Mutating a helical minibinder against Snapin

The surface that the binder covered on the SNARE-associated protein Snapin ran along two helical stretches, where a long strip of leucines, valines and isoleucines was bordered by charged and polar side chains. The binder, 94 residues long, laid its own two helices along this strip. All the structures and binding effects described here are computational predictions rather than measurements.

Target sequence: MSLPIRCKMAVPVSPGRDVFAEGLLELLKPAVQQLDCHVHAVRESQVDLREHIDNLASELCKINEDQKVALDLDPYVKKLLNARRRVVLVNNILQNAQERLRRLNHSVAKETARRRAMLESGAHHSPTSPNK

Starting binder sequence: MSEEEESEARELRRLLRELLRKAKENKRLFGELIGGFKKLGALFDAFESALDDEDDDDDDEEDRFEREQVAKDRRALFGTDFKQLREVFEEFVE

In silico complex, binder last:
Amino acid sequence: MSLPIRCKMAVPVSPGRDVFAEGLLELLKPAVQQLDCHVHAVRESQVDLREHIDNLASELCKINEDQKVALDLDPYVKKLLNARRRVVLVNNILQNAQERLRRLNHSVAKETARRRAMLESGAHHSPTSPNK
Amino acid sequence: MSEEEESEARELRRLLRELLRKAKENKRLFGELIGGFKKLGALFDAFESALDDEDDDDDDEEDRFEREQVAKDRRALFGTDFKQLREVFEEFVE
Repeated sequence: MSLPIRCKMAVPVSPGRDVFAEGLLELLKPAVQQLDCHVHAVRESQVDLREHIDNLASELCKINEDQKVALDLDPYVKKLLNARRRVVLVNNILQNAQERLRRLNHSVAKETARRRAMLESGAHHSPTSPNK
Repeated sequence: MSEEEESEARELRRLLRELLRKAKENKRLFGELIGGFKKLGALFDAFESALDDEDDDDDDEEDRFEREQVAKDRRALFGTDFKQLREVFEEFVE
């Protein structure tokens, strides 16, 4: 009863560590999804911001061409163009991050399913995972 | 003449006010994004520490390759992408 087999795949699973690791994994998946949602929200806001920048810059250029409000607007147009460039840069960085997050989300979901299957196999009592 | 200029000035102030509102919302969302990066990084660090002792029987090359890919994505995300985003965020506050 005590030491049947040492070199078997005894799965000397420390219950506390397995539960702790699975608990962390359960927190990881929503955290990856939440970060992905934040990336998406920021990307949408960046597109919206770029459109508003373009609208304002166009209006400033029209006023400047009409000679009614001369040189006072040039520093503002330069600031808007610089802001637009930074918006484009951020969007490119976020696109890369979003791709990596999608891969991480997939990997976390796969690891979660793998660990759940291992626990069910050890229990010998789970025929199939119900979809509820 | 002066009414037309006053109307255009009001429209310009409206566009500027709207742009500033959108920029403020963008900054708020960016801050939430930075917080999400910090939370995820802490969870990955804790998870990796908990798993170091359990990965002794890795005869499955597919699982090892997948873990290496996840580690690469994690390092790139928190090393390069997060650093670039923080730098942009600090300049965005100008």

Each mutant was made from, and compared with, the parent sequence, meaning the best design up to that point. Mutations always refer to the binder.

The first mutant was Ala46Tyr+Leu77Tyr. Ala46 had rested on the target's Leu24, and Leu77 on its Ala97, Arg100 and Leu101. What followed for predicted binding was impairment. Tyr46 only grazed Leu24, while Tyr77 hydrogen-bonded to the backbone of Arg100 and Leu101 but lost Ala97. The rings may have been too bulky for these nonpolar sites.

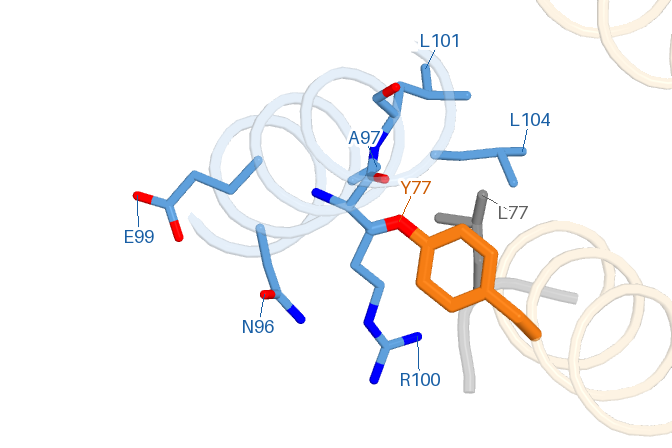
Leu77Tyr beside the target's Ala97, Arg100 and Leu101, with the old side chain gray, the new one orange and target residues blue. Only one of the repeated predictions is pictured each time, with dashes for its possible hydrogen bonds; the discussion ignores those that don't recur across predictions.

In Glu5Gln+Leu33His+Glu66Val, Glu5 had touched the target's Lys68, Leu33 had sat among its Leu35, His38, Val39 and Val42, and Glu66 had hydrogen-bonded to its Ser107. The computed verdict was strongly unfavorable. No reliable placement of the binder emerged, so there were no contacts to read. A polar histidine in a largely greasy pocket was one plausible cause.

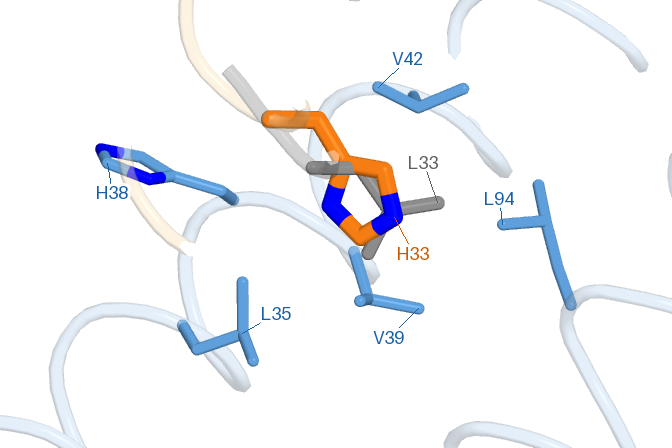
Leu33His among the target's Leu35, His38, Val39 and Val42.

Leu33Ile+Ala76Val+Leu85Ala changed the same pocket residue, along with Ala76, which had met the target's Arg100, and Leu85, which had covered its Ile93 and Leu94. The takeaway was that predicted binding deteriorated sharply. Again the model could not place the binder with confidence. Isoleucine and valine branch close to the backbone and suit helices less well, and alanine offers little to bury, so any of the three could have contributed.

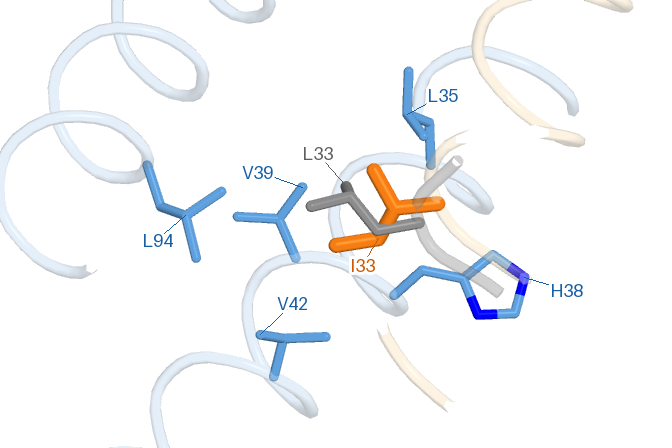
Leu33Ile with the target's Leu35, His38, Val39 and Val42.

Asn26Arg+Val88Asn replaced an asparagine that had hydrogen-bonded to the target's Ser45 and touched its Leu49, and a valine that had lain against its Val90. Against the parent sequence, this was predicted to be a poorer binder. Arg26 reached Gln46 and Leu49 without the hydrogen bond, Asn88 scarcely met Val90, and the binder's Phe30 lost the target's Val42 and Val90. Both a polar anchor and a nonpolar patch seemed to have suffered.

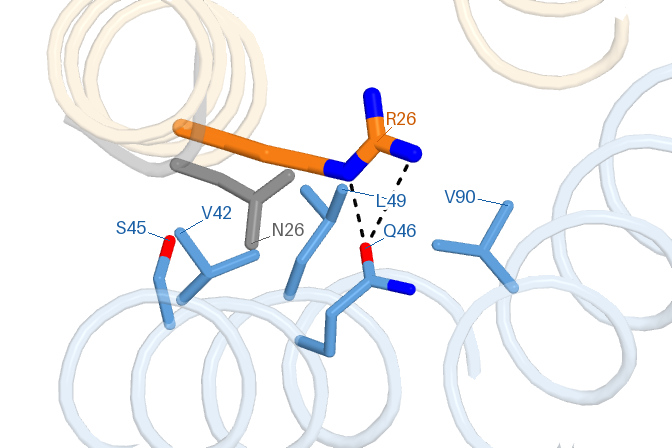
Asn26Arg near the target's Ser45, Gln46 and Leu49.

Asn26Thr+Ala46Val+Leu51Ala revisited the partners of the target's Ser45 and Leu24, and shortened Leu51, which had brushed its Ala21 and Arg115. Against the target, this made for a worse binder in the calculation. Its position was too uncertain to interpret, although threonine might have been too short to preserve the hydrogen bond.

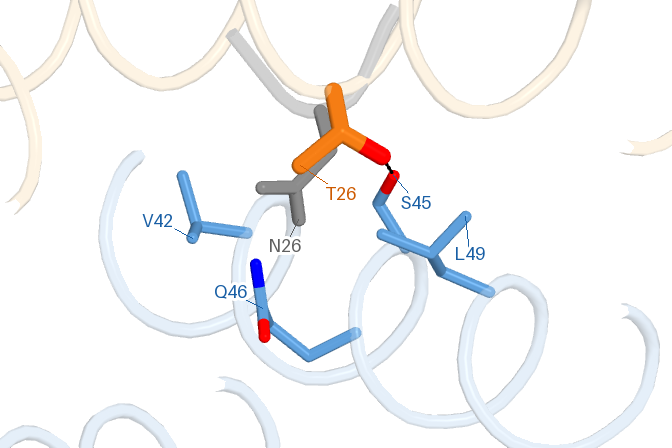
Asn26Thr near the target's Ser45 and Leu49.

Glu32Gln+Leu51Trp+Glu91Trp altered peripheral residues that had only skimmed the target: Glu32 at His38, Leu51 at Ala21 and Arg115, and Glu91 at Arg86. Introducing these was predicted to leave binding essentially intact. Gln32 settled against the target's His38, Trp51 against Glu111 and Trp91 against Arg86. Nonpolar contacts lost by the binder's Phe47 and Val70 may have offset these gains at the rim.

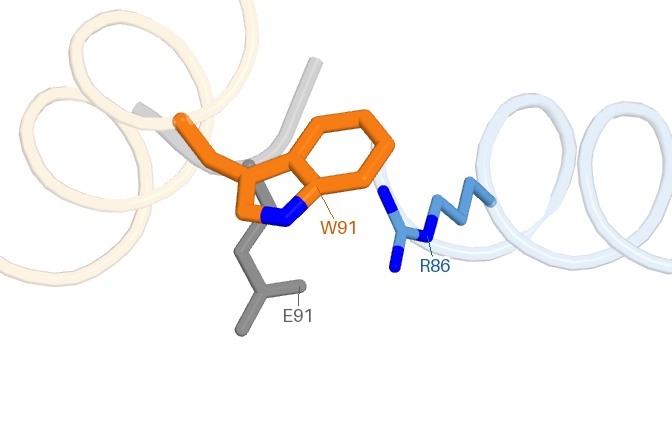
Glu91Trp beside the target's Arg86.

The binder was next changed by Glu18Arg+Asp81Asn. Glu18 had grazed the target's His52, while Asp81 had touched its Ala97 and formed a salt bridge with its Arg100. What followed was no net effect on computed binding. Arg18 leaned on His52, and Asn81 kept Ala97 but gave up the salt bridge, which suggested that this charge pair was dispensable.

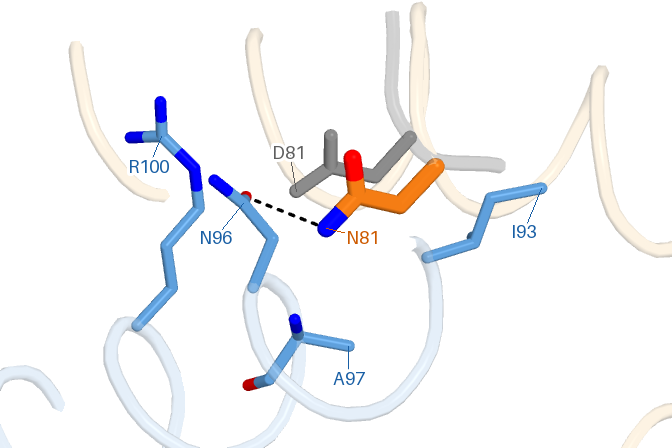
Asp81Asn near the target's Ala97 and Arg100.

In Leu29Trp+Ser49Glu, Leu29 had lain over the target's Ala41, and Ser49 had been just within reach of its Arg17. The predicted verdict was unfavorable. Trp29 still covered Ala41 but found no further partner, and Glu49 held no lasting contact with the target. These small changes did not explain the loss.

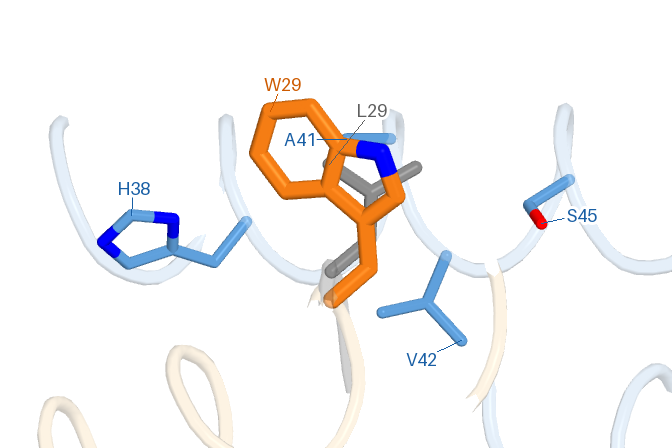
Leu29Trp over the target's Ala41.

Ala23Val+Gln69Phe enlarged two residues that had made only glancing contact, Ala23 with the target's Leu49 and Gln69 with its Arg103. The takeaway was that modelled binding deteriorated. Without a dependable model of the complex, the cause remained open, though valine might have crowded a space suited to alanine.

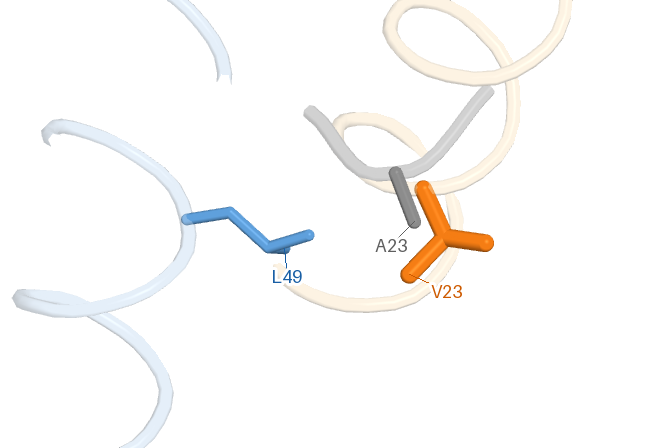
Ala23Val next to the target's Leu49.

In Lys22Gln+Phe47Leu, Lys22 had formed a salt bridge with the target's Asp48 and touched its His52, while Phe47 had nestled among its Leu24, Leu25 and Leu28. Compared with the parent sequence, the binder was predicted to be about unchanged. Gln22 lost the charge pair but lay along Asp48, Leu49 and His52, and Leu47 traded Leu28 for Ala21. Each apparently covered its site adequately.

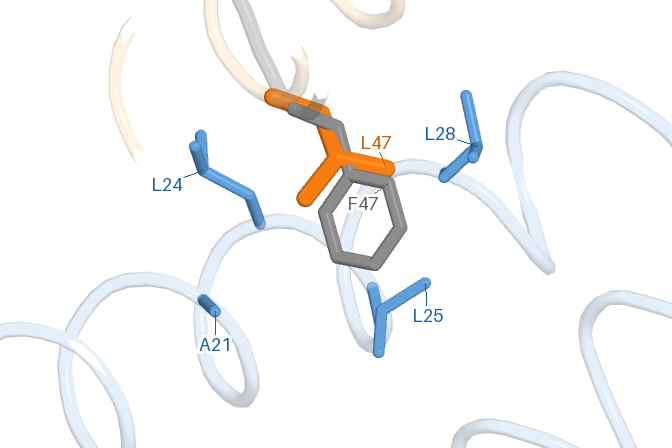
Phe47Leu among the target's Ala21, Leu24, Leu25 and Leu28.

Asp81Asn+Gln84Lys again removed the aspartate paired with the target's Arg100, and also replaced a glutamine that had rested on its Ile93. This made for a better binder in the prediction, and the mutant became the parent sequence. Asn81 now touched Ile93 and hydrogen-bonded to the target's Asn96, Lys84 stayed against Ile93, and the binder's Glu66 gained a salt bridge with the target's Lys110. Since Asp81Asn had been part of a neutral mutant earlier, the benefit may have come from Lys84 or from the pairing.

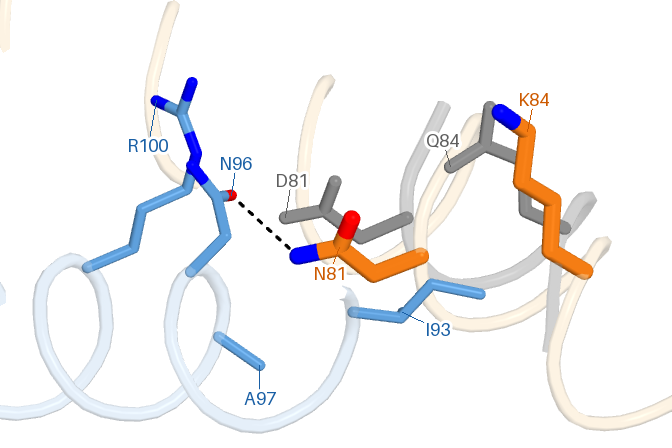
Asp81Asn+Gln84Lys with the target's Ile93, Asn96, Ala97 and Arg100.

Leu33Tyr+Leu43Met+Leu85Tyr replaced three leucines: Leu33 against the target's His38, Val39 and Val42, Leu43 against its Leu27 and Leu28, and Leu85 against its Ile93 and Leu94. Introducing them was predicted to lower binding greatly. Met43 kept its partners and added Ala31, but Tyr33 lost His38 and Val42 while reaching Leu35, and Tyr85 shifted to Val90. The tyrosines probably fitted poorly where leucine had sat.

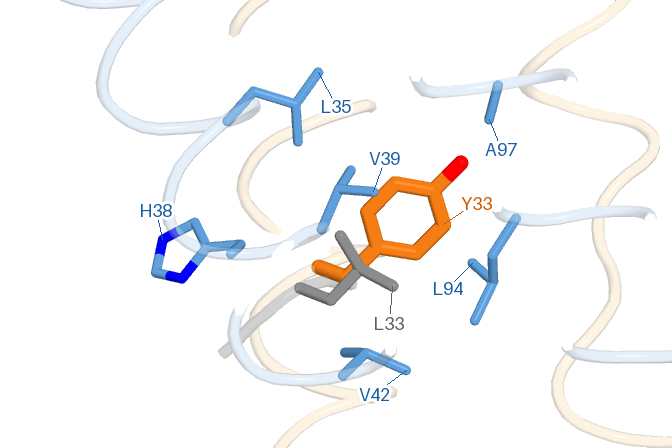
Leu33Tyr among the target's Leu35, His38, Val39 and Val42.

The binder was then changed by Glu8Asp+Leu40Tyr+Leu85Gln. Glu8 had been near the target's like-charged Asp66, Leu40 had touched its Ala31, Val32 and Leu35, and Leu85 had covered its Ile93 and Leu94. The computed result was impairment. The binder shifted on the target, and Asp8 faced another acid, Glu59. Tyr40 hydrogen-bonded to the target's Gln34 but lost Val32, and Gln85 kept no stable contact. The new polar bond apparently could not repay the lost nonpolar ones.

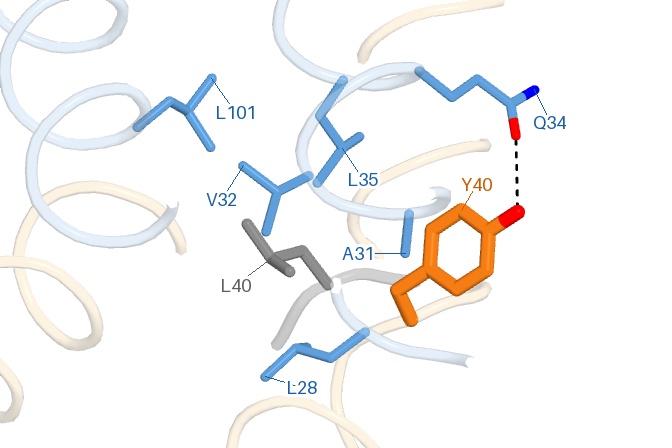
Leu40Tyr near the target's Ala31, Val32, Gln34 and Leu35.

In Glu11Met+Leu77Phe, Glu11 had brushed the target's Glu59, and Leu77 had fitted among its Ala97, Arg100, Leu101 and Leu104. The modelled verdict was unfavorable. Met11 found no lasting partner, Phe77 lost Leu104, and the binder's nearby Asp73 lost a salt bridge with Arg100. As with tyrosine, a ring at position 77 may have been the wrong shape.

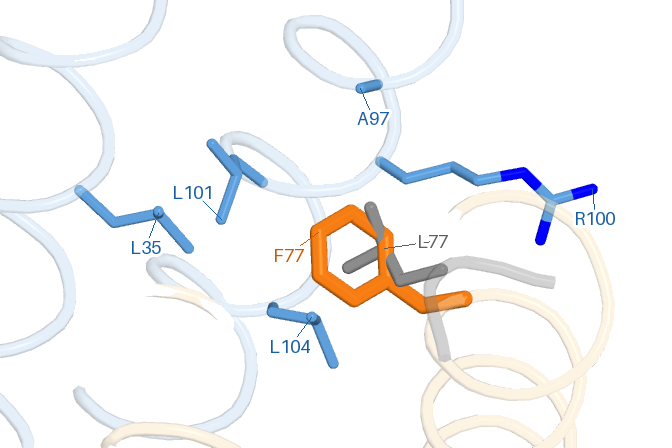
Leu77Phe among the target's Ala97, Arg100, Leu101 and Leu104.

In Phe30Met+Glu32Arg, Phe30 had spanned the target's Val42 and Val90, and Glu32 had skimmed its His38. The takeaway was that predicted binding improved, and both mutations entered the parent sequence. Met30 lay against Val42, Arg32 made fuller contact with His38, and the binder's Asp63 regained a salt bridge with the target's Arg114. Flexible methionine may have fitted more easily than a ring. Gln32 had also reached His38 in a neutral mutant, so that contact alone was an unconvincing explanation.

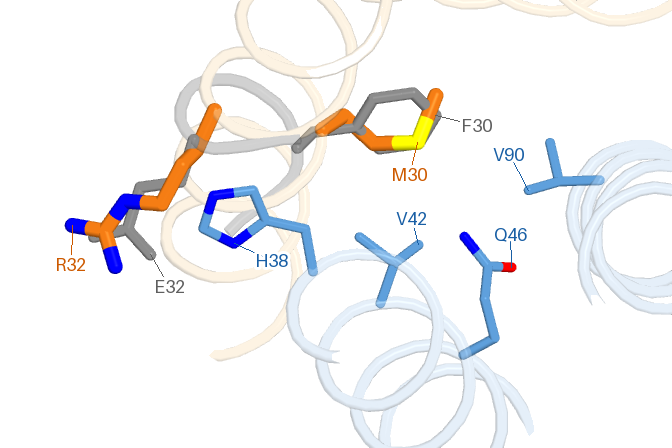
Phe30Met+Glu32Arg with the target's His38, Val42 and Val90.

In Phe47Leu+Phe92Trp+Glu94Ile, Phe47 had sat among the target's Leu24, Leu25 and Leu28. In the binder's tail, Phe92 had grazed the target's Arg86 and Glu94 had lacked a regular partner. The mutant was predicted to be a better binder than the parent sequence, and replaced it. Leu47 again exchanged Leu28 for Ala21, Trp92 reached the target's Leu49, and Ile94 stayed unengaged. Because Phe47Leu had appeared in a neutral mutant, the extra nonpolar contact from Trp92 was a plausible but unproven source of the gain.

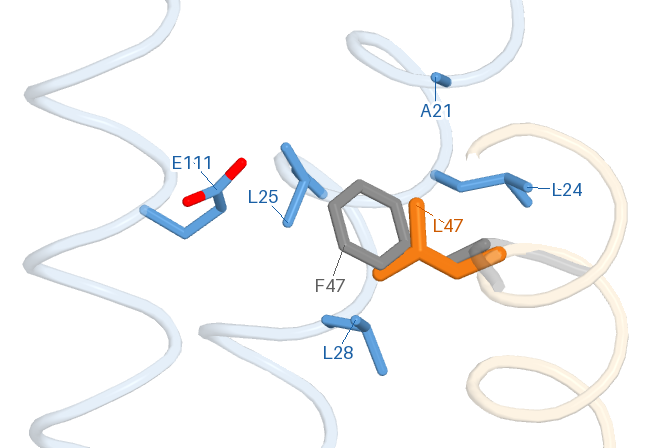
Phe47Leu with the target's Ala21, Leu24, Leu25 and Leu28.

Phe37Met+Val70Ala changed residues that had leaned on the target's Leu35 and Leu104, respectively. In the calculation, this made for an essentially unchanged binder, and the parent sequence stayed. Met37 retained Leu35, while Ala70 only skimmed Leu104 and Ser107. The binder's Phe44, Asp73 and Leu77 also bordered Leu104, which may have made the valine expendable.

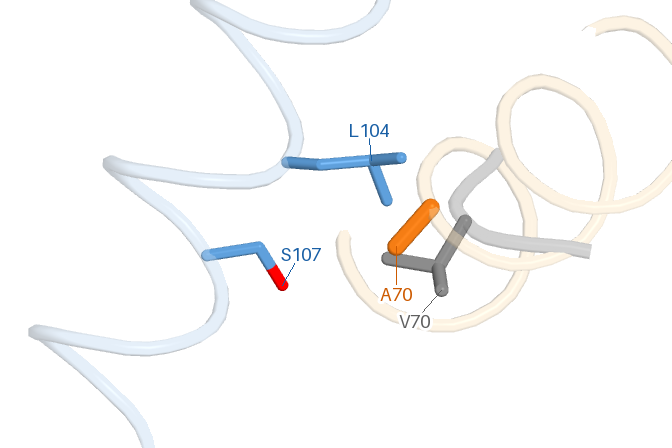
Val70Ala near the target's Leu104 and Ser107.

In Glu11Arg+Ala76Gln, Glu11 had been at the edge of the target's Glu59, and Ala76 had touched its Arg100. Introducing the pair was predicted to leave binding about as it was, and neither was kept. Arg11 formed a salt bridge with Glu59, and Gln76 remained against Arg100. An exposed charge pair competes with water, which could explain the lack of benefit.

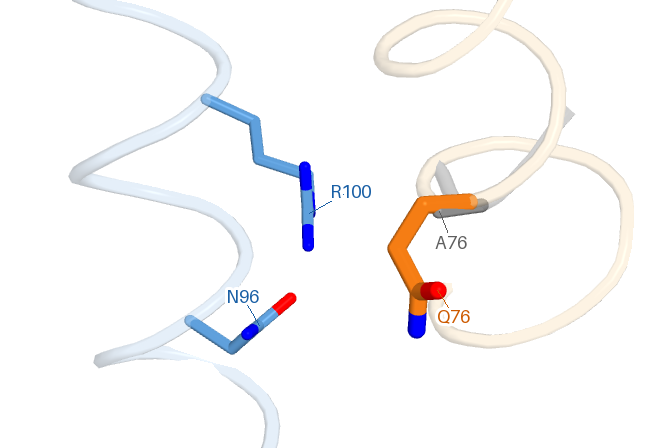
Ala76Gln beside the target's Asn96 and Arg100.

The best design overall carried Phe30Met+Glu32Arg+Phe47Leu+Asp81Asn+Gln84Lys+Phe92Trp+Glu94Ile. It was predicted to bind far better than the starting design, with a confidently modelled interface.

Final binder sequence: MSEEEESEARELRRLLRELLRKAKENKRLMGRLIGGFKKLGALFDALESALDDEDDDDDDEEDRFEREQVAKDRRALFGTNFKKLREVFEEWVI

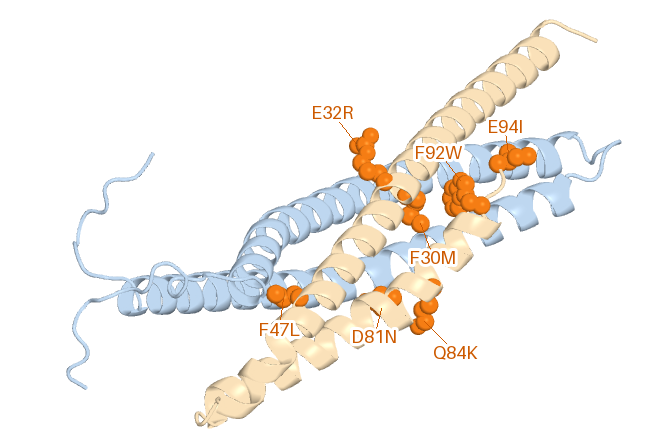
The final complex, with the target pale blue, the binder pale orange and side chains that differ from the start shown as orange spheres.

The predictions favored a continuous nonpolar face along Snapin's strip. The binder's Leu12, Leu15 and Leu19 covered the target from His52 to Leu60, and its Leu40, Leu43, Phe44 and Leu47 covered Ala21 to Leu35. Leucine looked most worth keeping at binder position 33, against the target's Val39 and Val42, at 77, against Ala97, Leu101 and Leu104, and at 85, against Ile93 and Leu94. Every mutant that altered one of these fared worse, although each carried other mutations too. Asn26, hydrogen-bonded to the target's Ser45, and the small Ala46, against its Leu24, followed the same pattern.

The improved designs used methionine at binder position 30, arginine at 32, leucine at 47, asparagine and lysine at 81 and 84 beside the target's Ile93, and tryptophan at 92 against its Leu49, though none earned credit alone. Rim positions were often tolerant, and adding or removing a salt bridge there tended to matter little. The predictions argued against putting aromatic rings or polar groups in place of the central leucines, even when they offered a new hydrogen bond.